# Mutating a nanobody against a DUF982 domain-containing protein

Target, a DUF982 domain-containing protein from Alphaproteobacteria: MAEHAIHPPIHLVTHPDEPIRSLEAAAKVIRRHAGELPRPQRAGLLQQLKHASTLQEAEAAGNAFRAWAEAQGLLLVPPEDGKRA

Starting nanobody, numbered sequentially along its chain: QVQLVESGGGLVQPGGSLRLSCAASGSISDFNTMGWYRQAPGKQRELVAHILSTGFPGYADSVKGRFTISRDNAKNTVYLQMNSLKPEDTAVYYCNERQFTRLGGGRTYRLLRTSWGQGTQVTVSS

Backbone model:
């Protein structure tokens, strides 16, 4: 699994205090939702995350994960600076 | 406004079990998360477990396999079953609820509100 960072980090409603910062972390989220994707699309996204080796490939994999998270209704807008409870 | 009432804390020996409960009342949205954080003396508050209103759970690595979170949406209550307790689990445990609002017609959410309970002490000691 590539250790490439996801930049900027992806915030999910399921990980409110732990934004997704790596392709490995992203792959773990996908595996939890594996039964919700058609088999070829799931395999393709996991392959992209797992085998990204260049910075360009890592960026593309991170963007694909972000799009997936948005489609699943998991994507959270990052908190604004100074916005605290 | 959301009010959170915690119960179930106490003193237990290592290896023991406790079950925490947190009942939410007030204006609760259909899409939210509920969960548990803990804070030991001199340490920062840390996430223990959370669960979406859809039933999807998540755990900190330190508690995976020992703690189980569940919720009853009809009662707006979240539960934390804590098994195989260790001295390092000693902390004040806080119930938490977060409400989200959907941005326009998109599939992205914004954090709307965070609510906290008063905390319940869990002590694991010989």
């Amino acid at each position: 699994m590539a250790e490439h960072a996801i930049h900027p980090p992806i915030h999910l409603v399921t990980h409110p205090d732990e934004p997704i910062r790596s392709l490995e972390a992203a792959a773990k989220v996908i595996r939890r939702h594996a039964g919700e994707l058609p088999r070829p699309q799931r395999a393709g996204l996991l392959q992209q995350l797992k085998h990204a080796s260049t910075l360009q490939e890592a960026e593309a994999a991170g963007n694909a994960f972000r799009a997936w998270a948005e489609a699943q209704g998991l994507l959270l807008v990052p908190p604004e600076d100074g916005k605290r409870a | 406004q959301v009010q959170l009432v915690e119960s179930g804390g106490g003193l237990v020996q290592p290896g023991g079990s406790l079950r925490l409960s947190c009942a939410a009342s007030g204006s609760i949205s259909d899409f939210n998360t509920m969960g548990w954080y803990r804070q030991a003396p001199g340490k920062q508050r840390e996430l223990v477990a959370h669960i979406l209103s859809t039933g999807f759970p998540g755990y900190a690595d330190s508690v995976k396999g020992r703690f189980t979170i569940s919720r009853d949406n009809a009662k707006n209550t979240v539960y934390l079953q804590m098994n195989s307790l260790k001295p390092e689990d000693t902390a004040v445990y806080y119930c938490n609820e977060r409400q989200f609002t959907r941005l326009g017609g998109g599939r992205t959410y914004r954090l709307l509100r965070t609510s906290w309970g008063q905390g319940t002490q869990v002590t694991v000691s010989s």

All structures and binding effects here came from computation rather than measurement.

## 1. F31Y, L52S, R98S

For the F31Y/L52S/R98S variant, predicted binding strength shrank. Originally, CDR1 Phe31 rested on target Val13, CDR2 Leu52 grazed target Val13 and Thr14, and CDR3 Arg98 met target Pro16 and formed a salt bridge with Asp17. The candidate could not be placed reliably, so lost packing and charge pairing were only possible causes. The starting nanobody remained the baseline.

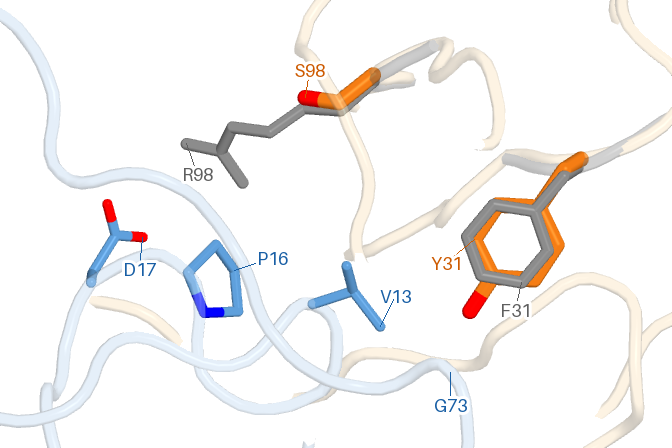
R98S and F31Y overlaid on the earlier pose, with old side chains gray, new ones orange, and target Val13, Pro16 and Asp17 blue. In every panel, a dashed line is a polar contact in that particular model; the text follows the consensus of the predictions, so the two can differ.

## 2. F31L, L111Y

With F31L and L111Y made, binding was predicted to be better. Leu31 kept the contact with target Val13, suggesting that no ring was needed there. In CDR3, Leu111 had skimmed target Leu76, whereas the larger Tyr111 lay against Ala85. Binder Leu52 also settled onto target Val13. Both mutations were carried forward.

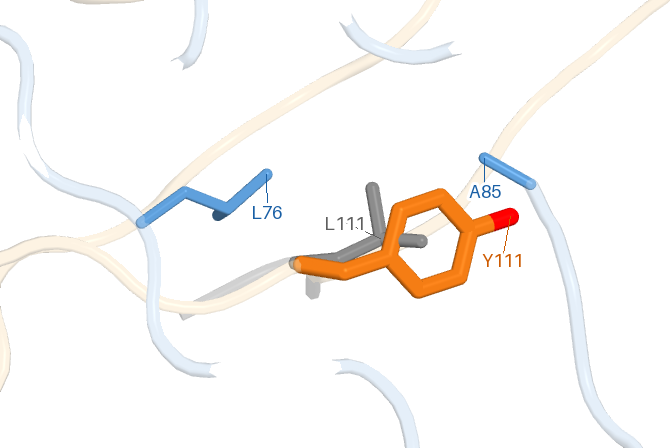
L111Y beside target Leu76 and Ala85.

## 3. L31R, R107K

The binder bearing L31R and R107K was modelled to stick less well than the baseline. Arg31 traded packing against target Val13 for a hydrogen bond to the Gly73 backbone. CDR3 Lys107 still touched target Glu70 and Ala71 but lacked arginine's hydrogen bonds to their backbones. Either loss could have mattered.

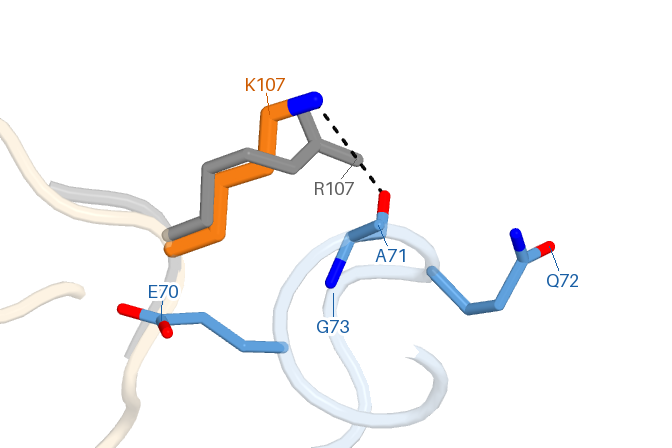
R107K near target Glu70 and Ala71.

## 4. T33L, P57Q

By the model's reckoning, the T33L/P57Q variant was a stronger binder, and it became the baseline. CDR1 Thr33 had only brushed target Val13, while Leu33 reached Pro16, plausibly burying more nonpolar surface. CDR2 Gln57 lightly touched target Arg32, where proline had made no lasting contact.

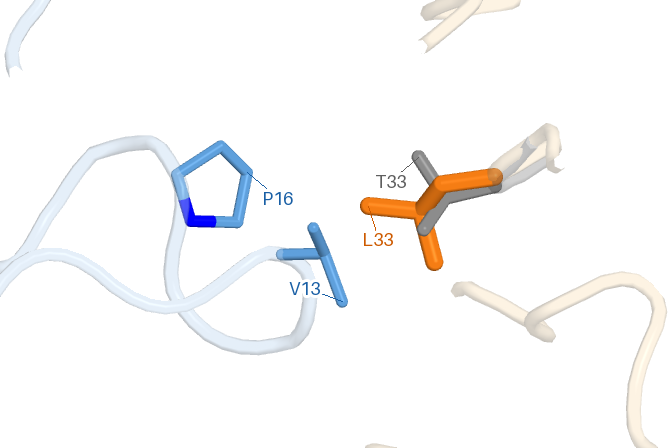
T33L with target Val13 and Pro16.

## 5. L103N, Y109G

For the L103N/Y109G variant, computed binding strength persisted, and the baseline stood. In CDR3, Asn103 sat more snugly against target Val77 than leucine had. Gly109 gave up tyrosine's packing against target Val13 and Gly73 but kept the backbone hydrogen bonds to Leu75 and Val77. Such bonds need no side chain, which may explain the tolerance.

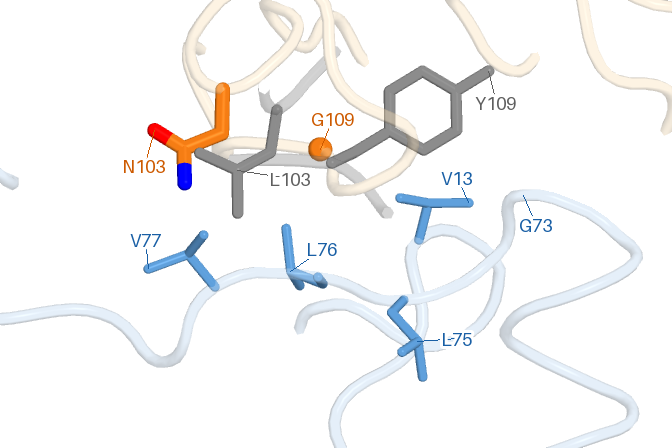
Y109G and L103N with target Val13, Gly73, Leu75 and Val77.

## 6. L33Q, H50F

With L33Q and H50F, binding was expected to be poorer. Gln33 stayed against target Pro16 and added a hydrogen bond to the Val13 backbone. CDR2 Phe50 replaced histidine's hydrogen bond to the target Thr14 backbone with packing against Thr14 and Pro16. Burying a polar amide, or losing histidine's bond, may have outweighed these gains.

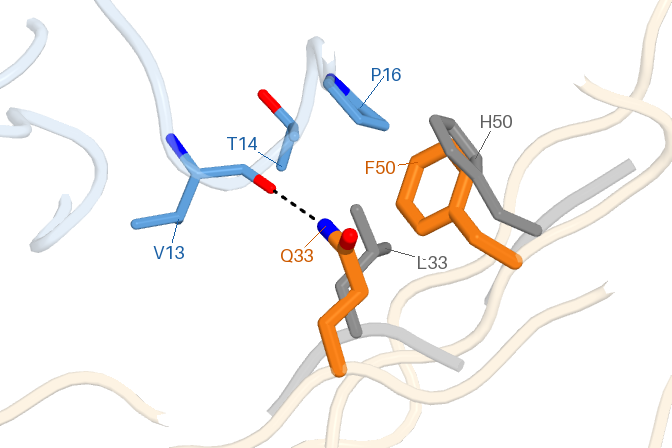
L33Q and H50F beside target Val13, Thr14 and Pro16.

## 7. F56D, G58E, T108M

The binder bearing F56D, G58E and T108M was predicted to stick about as well as the baseline, which was retained. In CDR2, Asp56 exchanged phenylalanine's packing against target Thr14 and His33 for a hydrogen bond to His33, and Glu58 newly reached target His15. CDR3 Met108 lost a hydrogen bond to target Glu70 but covered Val77 as well as Leu75. Gains and losses perhaps cancelled.

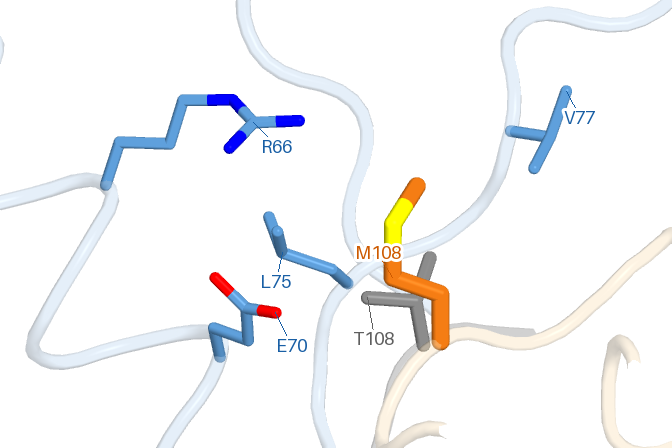
T108M with target Glu70, Leu75 and Val77.

## 8. L103R, Y111R

The model rated the L103R/Y111R variant about as good a binder as the baseline. Arg103 lay closer to target Val77 than leucine had. Arg111 preserved the contacts tyrosine now made with target Leu76 and Pro79, adding hydrogen bonds to the Pro16 and Val77 backbones. The cost of stripping water from arginine may have offset them. Neither mutation was kept.

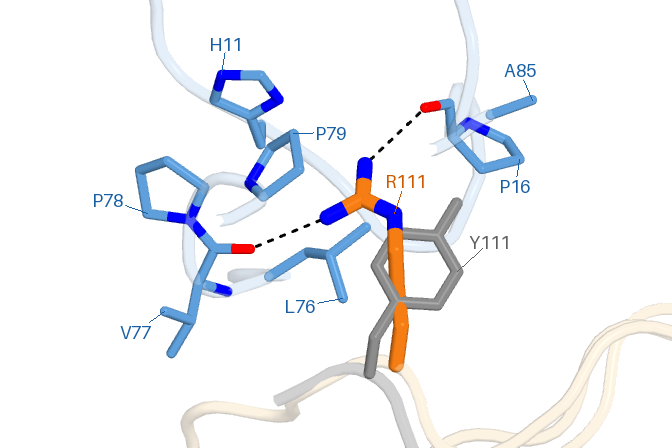
Y111R among target Pro16, Leu76, Val77 and Pro79.

## 9. L31A, F100Y

For the L31A/F100Y variant, predicted affinity fell. Ala31 seemed too short to reach target Val13 as leucine had. CDR3 Tyr100 kept phenylalanine's contacts with target Val13 and Leu76 and added a hydrogen bond to the Val13 backbone. Binder Arg98 lost its salt bridge to target Asp17, another possible cost.

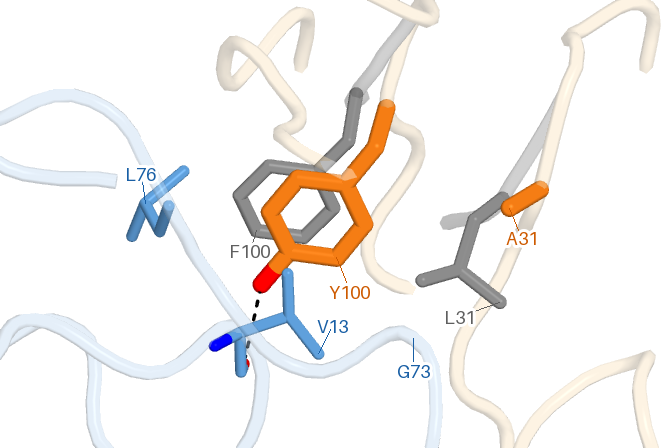
F100Y and L31A near target Val13 and Leu76.

## 10. G58Y, F100V

With G58Y and F100V made, binding was predicted to be far poorer. Gly58 had lacked a stable contact, while Phe100 had covered target Val13 and Leu76. Valine may have underfilled that patch, or tyrosine crowded CDR2, but no trustworthy pose emerged to tell.

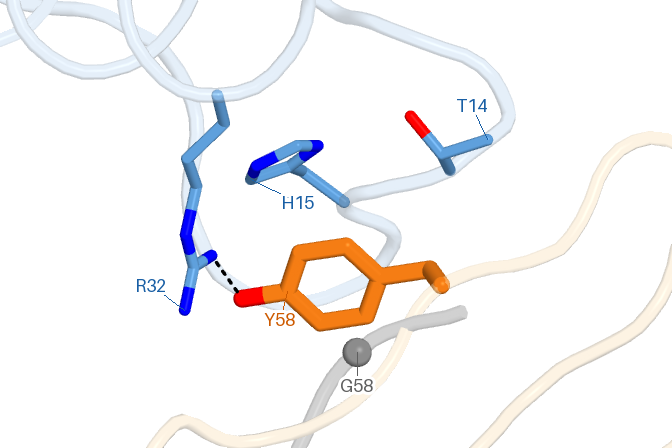
G58Y with target Thr14, His15 and Arg32.

## 11. R98Y, R107F, T114D

The binder bearing R98Y, R107F and T114D was modelled to stick far better, and these CDR3 mutations entered the baseline. Tyr98 replaced the salt bridge to target Asp17 with a hydrogen bond and lay against both Pro16 and Asp17. A ring tipped with a hydroxyl plausibly suited that mixed surface.

Phe107 gave up arginine's contacts with target Glu70 and Ala71 and merely brushed Gly73 and Leu75. Asp114, like threonine, grazed target Ala85. Elsewhere, binder Leu33 moved from target Pro16 to Thr14, framework Leu47 met target Arg32, and binder His50 hydrogen-bonded to target His33. No single mutation could be credited.

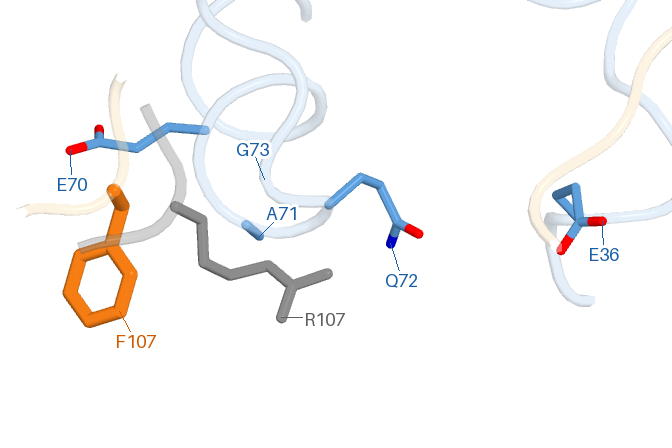
R107F near target Glu70, Ala71 and Gly73.

## 12. F56Q, Q57R

By the model's reckoning, the F56Q/Q57R variant was a much weaker binder. Phe56 had by now nestled among target Thr14, His33, Glu36, Trp68, Gln72 and Leu74, whereas Gln56 reached only Glu36, probably leaving that pocket underfilled. Arg57 also lost glutamine's backbone hydrogen bond to target Glu36.

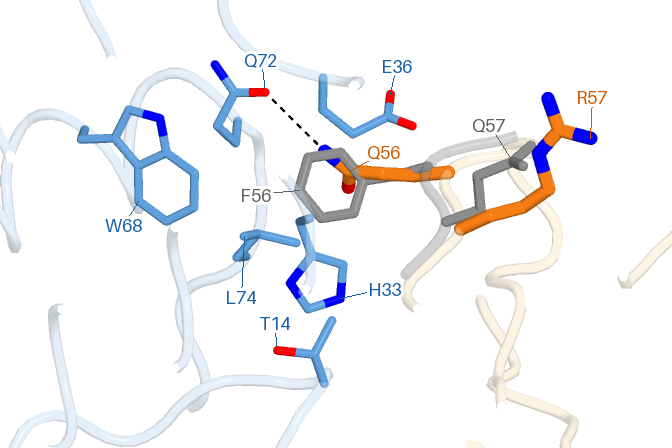
F56Q and Q57R with target Thr14, His33, Glu36 and Trp68.

## 13. G55S, Y59L

For the G55S/Y59L variant, computed binding strength shrank sharply. In CDR2, Ser55 hydrogen-bonded to target Glu36, which glycine had hardly touched, but Leu59 lost tyrosine's backbone pairing with target Arg32. Binder Leu31, Leu47 and His50 also lost interactions, suggesting a wider shift in fit.

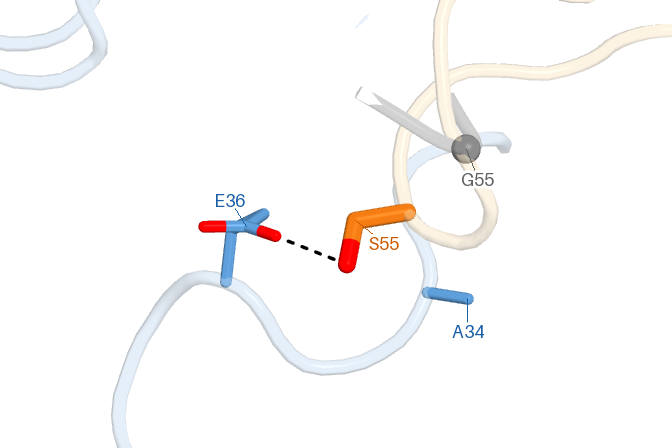
G55S near target Ala34 and Glu36, with the old binder overlaid on the new pose.

## 14. L52F, Y59L

With L52F and Y59L, binding was expected to be poorer. Phe52 still rested on target Val13, and Leu59 this time kept the backbone bond with target Arg32, so these contacts did not explain the decline. It may have been indirect, since binder Leu31 left target Val13 and binder Thr108 left target Val77.

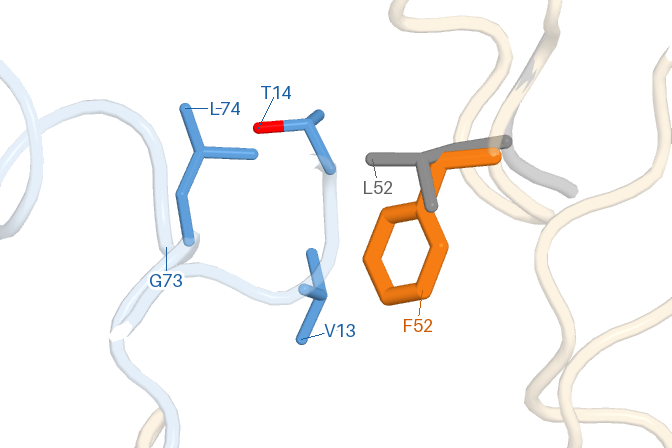
L52F beside target Val13 and Thr14.

## 15. F56Q, G58Y, F107W

The binder bearing F56Q, G58Y and F107W was predicted to stick far worse than the baseline. Of phenylalanine's pocket, Gln56 engaged only target His33. Tyr58 gained packing against target Arg32, and Trp107 against target Glu70, apparently without compensating. Binder His50 also parted from target His33.

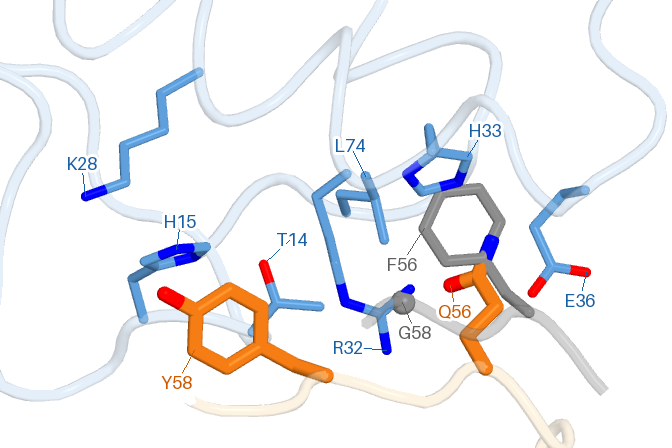
F56Q and G58Y among target Thr14, Arg32, His33 and Glu36.

## 16. L33H, L103I

The model judged the L33H/L103I variant a much weaker binder. The binder's new His33 still touched target Thr14, and its Ile103 still met target Val77, leaving no clear local cause. CDR2 may have been disturbed, as binder His50 lost its hold on target His33 and binder Gln57 its bond to target Glu36.

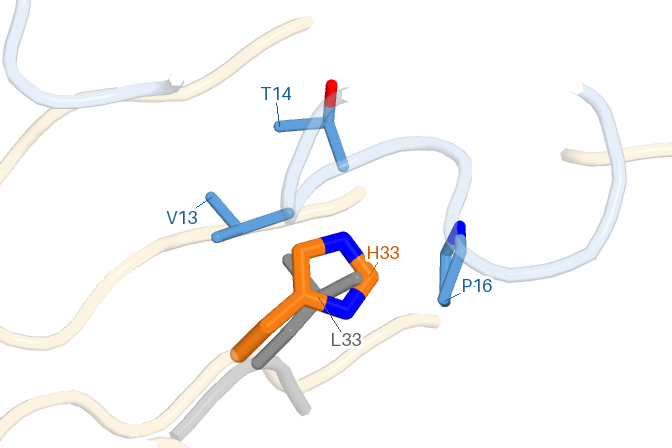
L33H with target Val13, Thr14 and Pro16.

## What the predictions favored

Candidate 11 was the best overall, predicted to bind far better than the start. It carried F31L, T33L, P57Q, R98Y, R107F, L111Y and T114D.

Final sequence: QVQLVESGGGLVQPGGSLRLSCAASGSISDLNLMGWYRQAPGKQRELVAHILSTGFQGYADSVKGRFTISRDNAKNTVYLQMNSLKPEDTAVYYCNEYQFTRLGGGFTYRYLRDSWGQGTQVTVSS

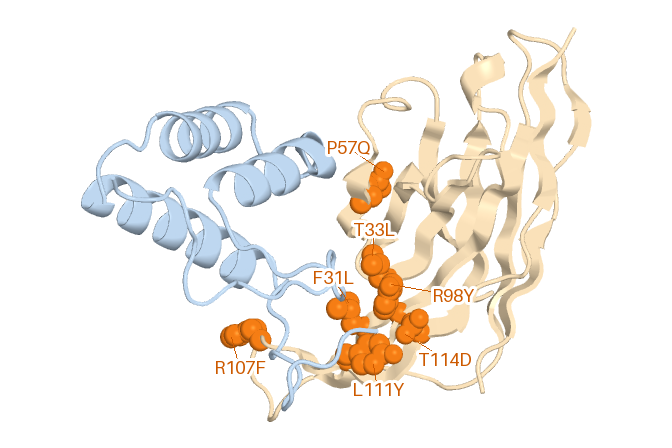
The final complex, with the target pale blue, the binder pale orange and side chains differing from the start as orange spheres.

The predictions favored nonpolar cover for target Val13, Thr14, Pro16 and Leu76, supplied by binder Leu31, Leu33, Leu52 and Phe100, with Tyr98 both packing against and hydrogen-bonding to target Asp17. In CDR2, they favored aromatic Phe56 in the pocket around target His33 and Trp68, beside a hydrogen-bonding His50. Backbone bonds tied binder Tyr59 to target Arg32, and binder Tyr109 to target Leu75 and Val77.

Mutations always came in groups, so these preferences remained inferences. The predictions argued against arginine or alanine at binder position 31, glutamine or histidine at 33, leucine at 59, and replacing Phe100. Glutamine at 56 was also disfavored, although an earlier baseline had tolerated aspartate there alongside other mutations. Overall, they favored preserving close packing and backbone pairing over adding isolated hydrogen bonds.